# Mutating a minibinder against a phasin family protein

The starting design is an 80-residue minibinder that lays two helices across its target, a phasin family protein from Desulfofervidus auxilii. All structures and binding effects here are computed estimates, untested by experiment.

Target: MKTVELWSRIKETFYKATEAIVEKTQKVAEKAKESTEKTKYKVEVKKLELNIAKKFAELGNKVYELHLKKGEENPLNQEEVKQILEEITNLDRELAQTQAVLEKKIEEEKKAMEQPAS

Starting binder: MEQKKKKEEAREIIRAIRLAKFFFAFVAAFLRRQGGGSSDRLRPLARRLSRASKFLSSILASVEDDDDDRDDRDDRRRRR

Predicted complex (target, then binder):
Amino acid sequence: MKTVELWSRIKETFYKATEAIVEKTQKVAEKAKESTEKTKYKVEVKKLELNIAKKFAELGNKVYELHLKKGEENPLNQEEVKQILEEITNLDRELAQTQAVLEKKIEEEKKAMEQPAS
Amino acid sequence: MEQKKKKEEAREIIRAIRLAKFFFAFVAAFLRRQGGGSSDRLRPLARRLSRASKFLSSILASVEDDDDDRDDRDDRRRRR
Repeated sequence: MKTVELWSRIKETFYKATEAIVEKTQKVAEKAKESTEKTKYKVEVKKLELNIAKKFAELGNKVYELHLKKGEENPLNQEEVKQILEEITNLDRELAQTQAVLEKKIEEEKKAMEQPAS
Repeated sequence: MEQKKKKEEAREIIRAIRLAKFFFAFVAAFLRRQGGGSSDRLRPLARRLSRASKFLSSILASVEDDDDDRDDRDDRRRRR
């Protein structure tokens, strides 16, 4: 079993998994009668979480290649690995921002349902 | 036909998640080897890896729940 062939299959399957999770998230939102805007942010959170997981799998594949195939003692110091790590950091920041917006929307909907008599 | 296609897609997603978790375990093992007492700069990475692993586990559980609900008694679909 060759790592390059497996990684190629993972990339294609992650694209399919993203579409499946988006569809499932939308179906759950329809069943729960959630607002379109709240559903939009839930979908974006799921996409970012999948992208982060994909990047960690890419990181693992690259570290595996550098260490086991090329004998690198410190694969985490390689520029190619540092670029993947920076992408993960950027995606994690974007996820935190999107989650904060989603939480604000959830809280706003809760207040609207609890009566406006503050 | 659609049921077979949907089930095959679920199996592909499960395989991909398991392979990704294999790569996660490899990174985690490497981080442990590097972190034998002086890995302060690697600790945030290990934390992010753990969060990503928990997310993958939640996806796997979600896919398995759908499979159980719809794949229950695949050998009984004609008898119902």

The binder's first helix brings Phe23, Phe24, Phe26 and Phe30 to a largely hydrophobic surface. Its second helix surrounds target Phe56 and forms salt bridges to target Asp92 and Lys24. Each variant is made from, and compared with, the incumbent, the best design so far. Mutated positions always belong to the binder.

## Variant 1

What do Glu12Thr, Phe30Ser and Leu45Lys do together?

Result: The calculation disfavors them. In the incumbent, Glu12 grazes target Thr13 and Lys16, Phe30 meets target Val63, His67 and Pro75, and Leu45 lies against target Phe56 and Leu85. The variant cannot be placed reliably. Charge among nonpolar neighbors may be costly at 45, but no mutation is isolated.

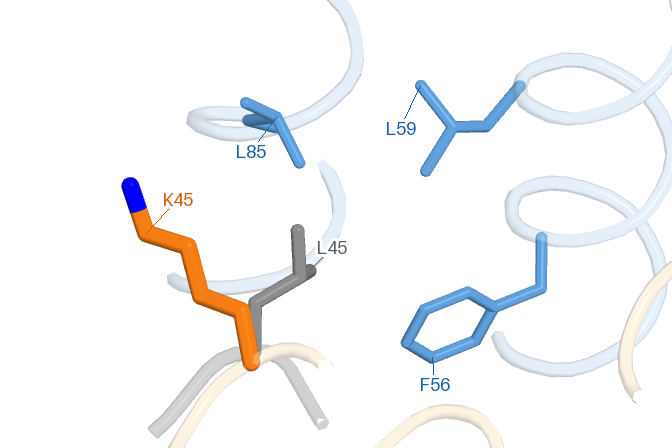
Leu45Lys, overlaid on the incumbent's pose, with the old side chain gray, the new one orange and target Phe56, Leu59 and Leu85 blue. In every panel, a dashed line is a polar contact in that particular model; some don't hold up in repeat predictions, and the text doesn't count them.

## Variant 2

How does Ala20Leu fare?

Result: It is predicted to be tolerated, with no clear gain, so the incumbent stays. Leucine keeps alanine's contact with target Phe14 and also reaches target Ala57, suggesting there is room for a larger side chain.

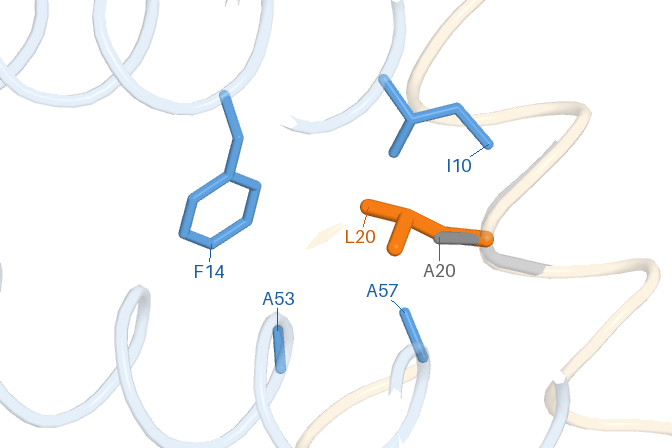
Ala20Leu near target Ile10, Phe14, Ala53 and Ala57.

## Variant 3

What comes of Arg33Tyr, Gln34Asp and Leu49Met?

Result: By the model, this variant is less likely to bind. Arg33 brushes target His67, Gln34 hydrogen-bonds to target Asn74 and the Glu73 backbone, and Leu49 touches target Phe56. The shorter aspartate might not preserve those bonds, but without a dependable pose the cause stays open.

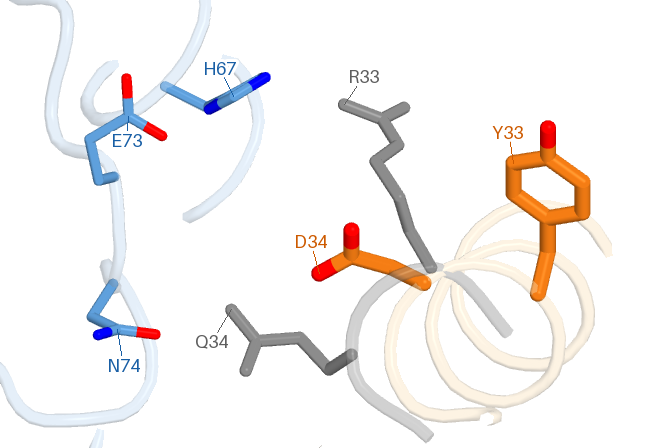
Gln34Asp and Arg33Tyr, overlaid on the incumbent's pose, near target His67, Glu73 and Asn74.

## Variant 4

What is the effect of Arg48Ile?

Result: The mutation is predicted to be damaging. Arginine both rests against target Phe56 and forms a salt bridge with target Asp92. Isoleucine cannot supply the charge, a plausible reason, though the variant's placement is uncertain.

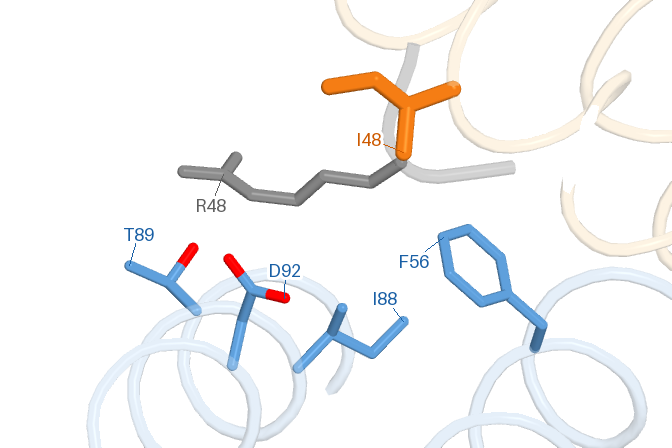
Arg48Ile, overlaid on the incumbent's pose, near target Phe56, Ile88, Thr89 and Asp92.

## Variant 5

How do Ile13Thr, Arg48Leu and Phe55Leu fare together?

Result: They are disfavored by the calculation, and no trustworthy pose emerges. Position 48 again loses its charge, while smaller side chains replace Ile13 beside target Ala17 and Phe55 beside target Glu49 and Leu50. Their separate effects are unknown.

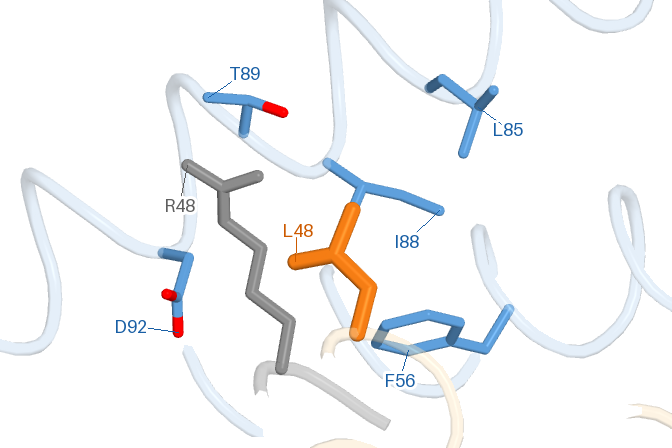
Arg48Leu near target Phe56, Leu85, Ile88, Thr89 and Asp92.

## Variant 6

What does Arg48Glu do?

Result: Binding becomes less likely, by the model. The new contacts cannot be established, but glutamate would put a negative charge near target Asp92, presumably trading attraction for repulsion.

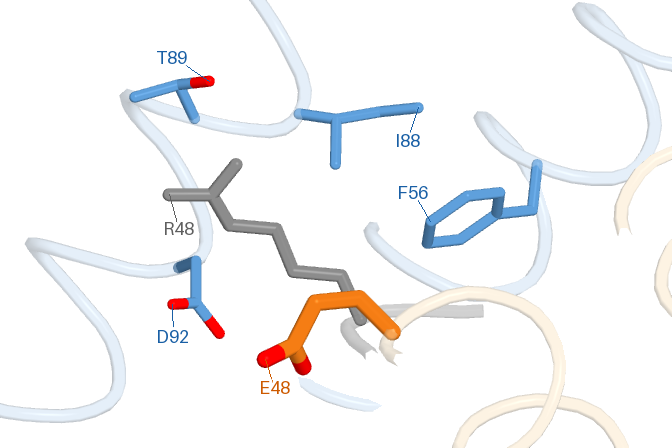
Arg48Glu, overlaid on the incumbent's pose, near target Phe56, Ile88, Thr89 and Asp92.

## Variant 7

What happens with Pro44Arg?

Result: The calculation favors it, and it becomes the incumbent. Neither side chain holds a steady contact with the target, although binder Leu31 now meets target Leu76. Proline disrupts helical hydrogen bonding, so replacing it may steady the second helix and help indirectly.

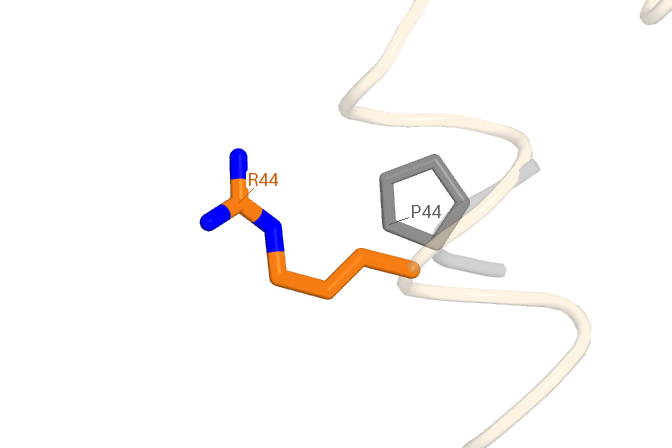
Pro44Arg, with no target residue close enough to draw.

## Variant 8

How does Phe23Asn fare?

Result: It is predicted to be severely damaging. The incumbent's ring sits among target Ile10, Gly60, Asn61 and Tyr64. Small, polar asparagine probably cannot fill that space, and the variant finds no reliable pose.

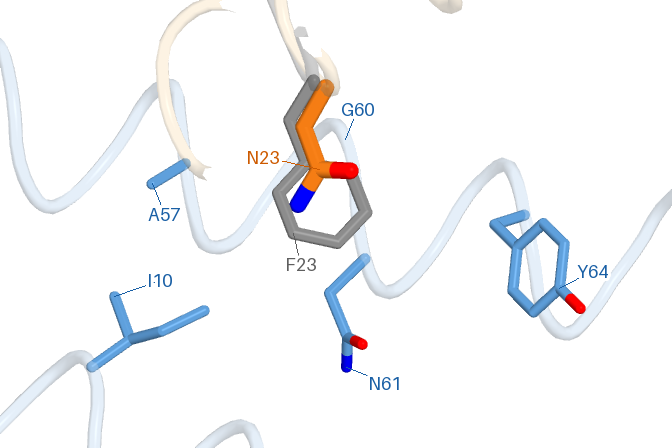
Phe23Asn near target Ile10, Ala57, Gly60, Asn61 and Tyr64.

## Variant 9

What comes of Gln34Leu, Arg48Tyr and Leu49Phe?

Result: The calculation strongly disfavors the combination. Leucine cannot make Gln34's hydrogen bond to target Asn74, tyrosine cannot make Arg48's salt bridge, and phenylalanine adds bulk beside target Phe56. With the pose unresolved, any of these could contribute.

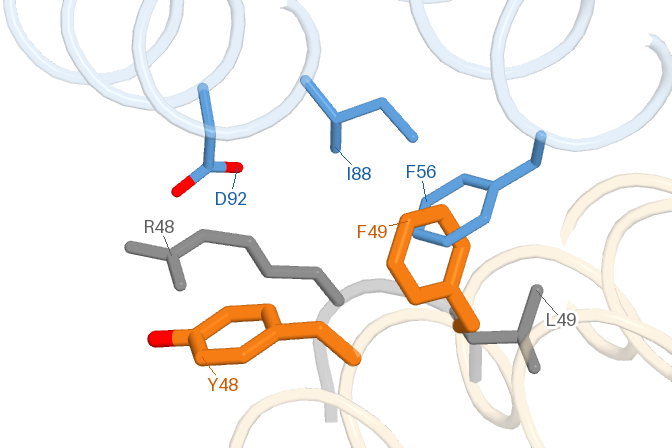
Arg48Tyr and Leu49Phe, overlaid on the incumbent's pose, near target Phe56, Ile88 and Asp92.

## Variant 10

What do Phe24Met, Leu31Ala and Leu56Gln do together?

Result: This variant is far less likely to bind, by the model. In the incumbent, Phe24 covers target Ala53, Phe56 and Ala57, Leu31 meets target Leu76, and Leu56 meets target Phe14 and Ala53. Thinning this hydrophobic surface may explain the outcome, though no dependable pose shows how.

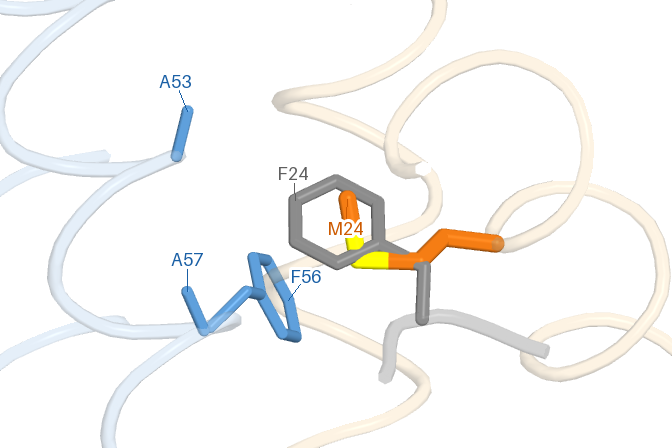
Phe24Met, overlaid on the incumbent's pose, near target Ala53, Phe56 and Ala57.

## Variant 11

What is the effect of Phe30Ala, Phe55Val and Ile59Leu?

Result: The set is predicted to be highly advantageous and is carried forward. Ala30 gives up target Val63, His67 and Pro75, keeping Leu76. Val55 leaves target Leu50 but keeps Glu49, and Leu59 retains target Ile21.

Elsewhere, binder Arg33 settles against target His67, Phe23 exchanges target Tyr64 for Ala57, and Gln34 moves its hydrogen bond from target Asn74 to the Leu76 backbone. Less bulk may let the helices seat better, but no single mutation can take the credit.

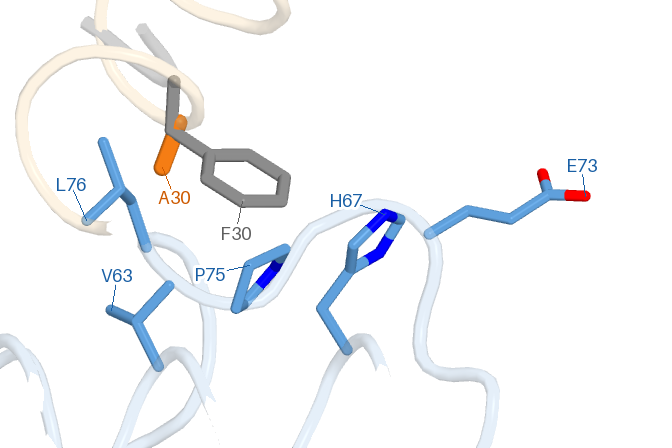
Phe30Ala near target Val63, His67, Glu73, Pro75 and Leu76.

## Variant 12

What does Asp74Leu do?

Result: By the model, the variant is more likely to bind, and it becomes the incumbent. This third-helix position makes no steady target contact before or after, so contacts do not explain the gain. Leucine's greater helix propensity is one possibility.

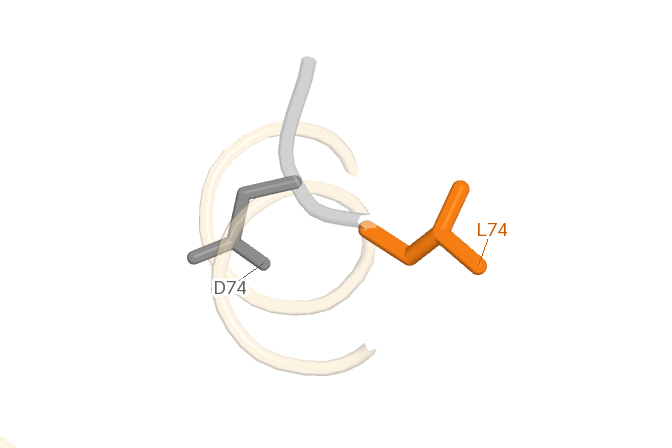
Asp74Leu, with no target residue close enough to draw.

## Variant 13

How do Phe23Asn, Phe26Tyr and Arg48Ile fare together?

Result: They are heavily disfavored by the calculation. Asn23 hydrogen-bonds to the target's Ala57 backbone but loses Thr3, Leu6, Ile10 and Asn61. Tyr26 keeps target Val63 and Tyr64 but loses Gly60 and Leu68. Ile48 reaches target Ile88 while giving up the Asp92 salt bridge. The mutations at 23 and 48 were each disfavored alone, so tyrosine's share is unclear.

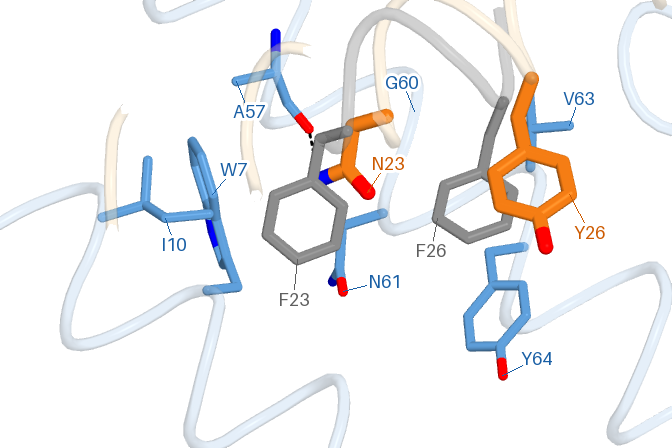
Phe23Asn and Phe26Tyr near target Trp7, Ile10, Ala57, Gly60, Asn61, Val63 and Tyr64.

## Variant 14

What happens with Ala52Ile?

Result: The predicted effect is damaging. Alanine touches target Phe56, and isoleucine adds the target's Glu49, Ile52 and Ala53. However, binder Leu42 and Leu45 lose target Leu76, and binder Phe26 loses target Gly60. The branched side chain may push the binder out of its close fit.

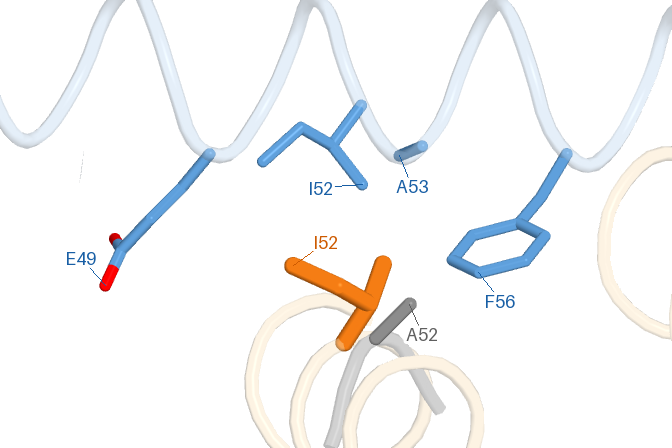
Binder Ala52Ile near the target's Glu49, Ile52, Ala53 and Phe56.

## Variant 15

What comes of Phe26Ser?

Result: The model makes binding much less likely. Phenylalanine spans target Gly60, Val63, Tyr64 and Leu68, whereas serine reaches only Gly60. Binder Leu42 also loses target Leu76. This patch appears to need broad hydrophobic cover.

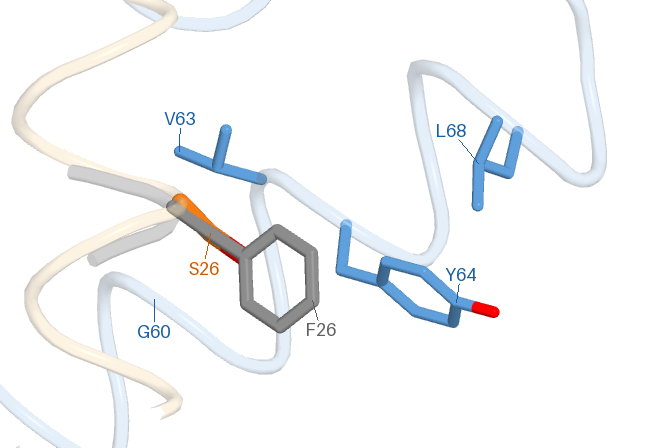
Phe26Ser near target Gly60, Val63, Tyr64 and Leu68.

## Variant 16

What does Phe23Asn do in the present incumbent?

Result: The calculation again strongly disfavors it. Asparagine stays against target Ala57 and Gly60, hydrogen-bonding to the Ala57 backbone, but loses Thr3, Leu6, Ile10 and Asn61. Binder Leu42 also leaves target Leu76. The new bond apparently cannot make up for the ring.

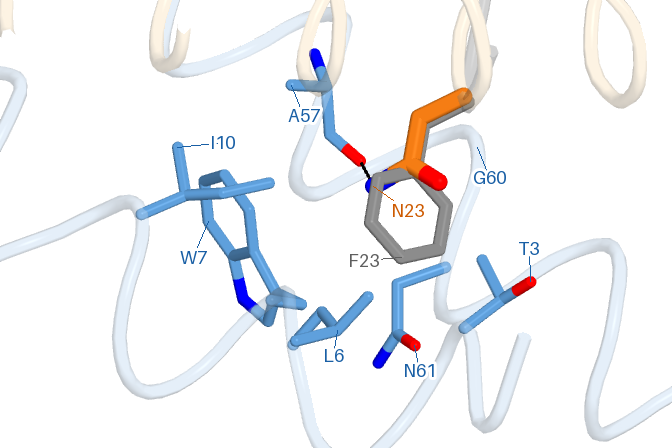
Phe23Asn near target Thr3, Leu6, Trp7, Ile10, Ala57, Gly60 and Asn61.

## The final design and what the target wants

The overall best is variant 12, carrying Phe30Ala, Pro44Arg, Phe55Val, Ile59Leu and Asp74Leu. The calculation strongly favors it over the start and models its interface confidently.

Final binder: MEQKKKKEEAREIIRAIRLAKFFFAFVAAALRRQGGGSSDRLRRLARRLSRASKVLSSLLASVEDDDDDRDDRLDRRRRR

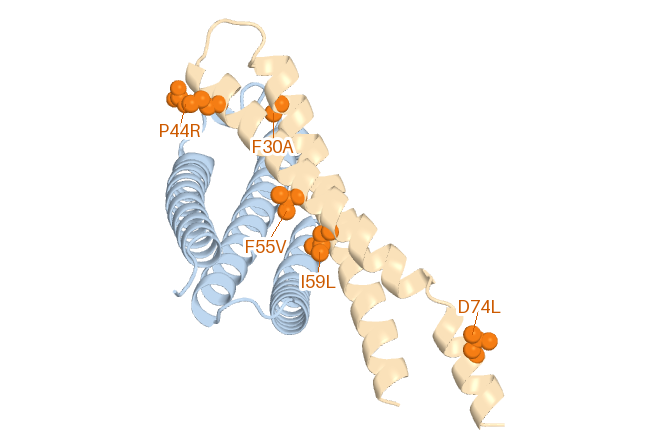
The final complex, with the target pale blue, the binder pale orange and side chains that differ from the start as orange spheres.

The predictions favor large hydrophobic side chains at binder positions 23 and 26: one phenylalanine spanning target Ile10 and Gly60, and another covering target Val63, Tyr64 and Leu68. At 48 they favor arginine, which pairs with target Asp92 while lying against Phe56. Binder Phe24, Leu45 and Leu49 also surround target Phe56, and Leu31 and Gln34 engage target Leu76, though these were mutated only in combinations.

Extra bulk is not always rewarded. Alanine is preferred to isoleucine at 52, and leucine at 20 is merely tolerated. Ala30, Val55 and Leu59 are favored as a set, while Arg44 and Leu74 are favored without steady target contacts.

The predictions argue against small polar residues at 23 or 26, losing or reversing the charge at 48, crowding position 52, and keeping proline at 44.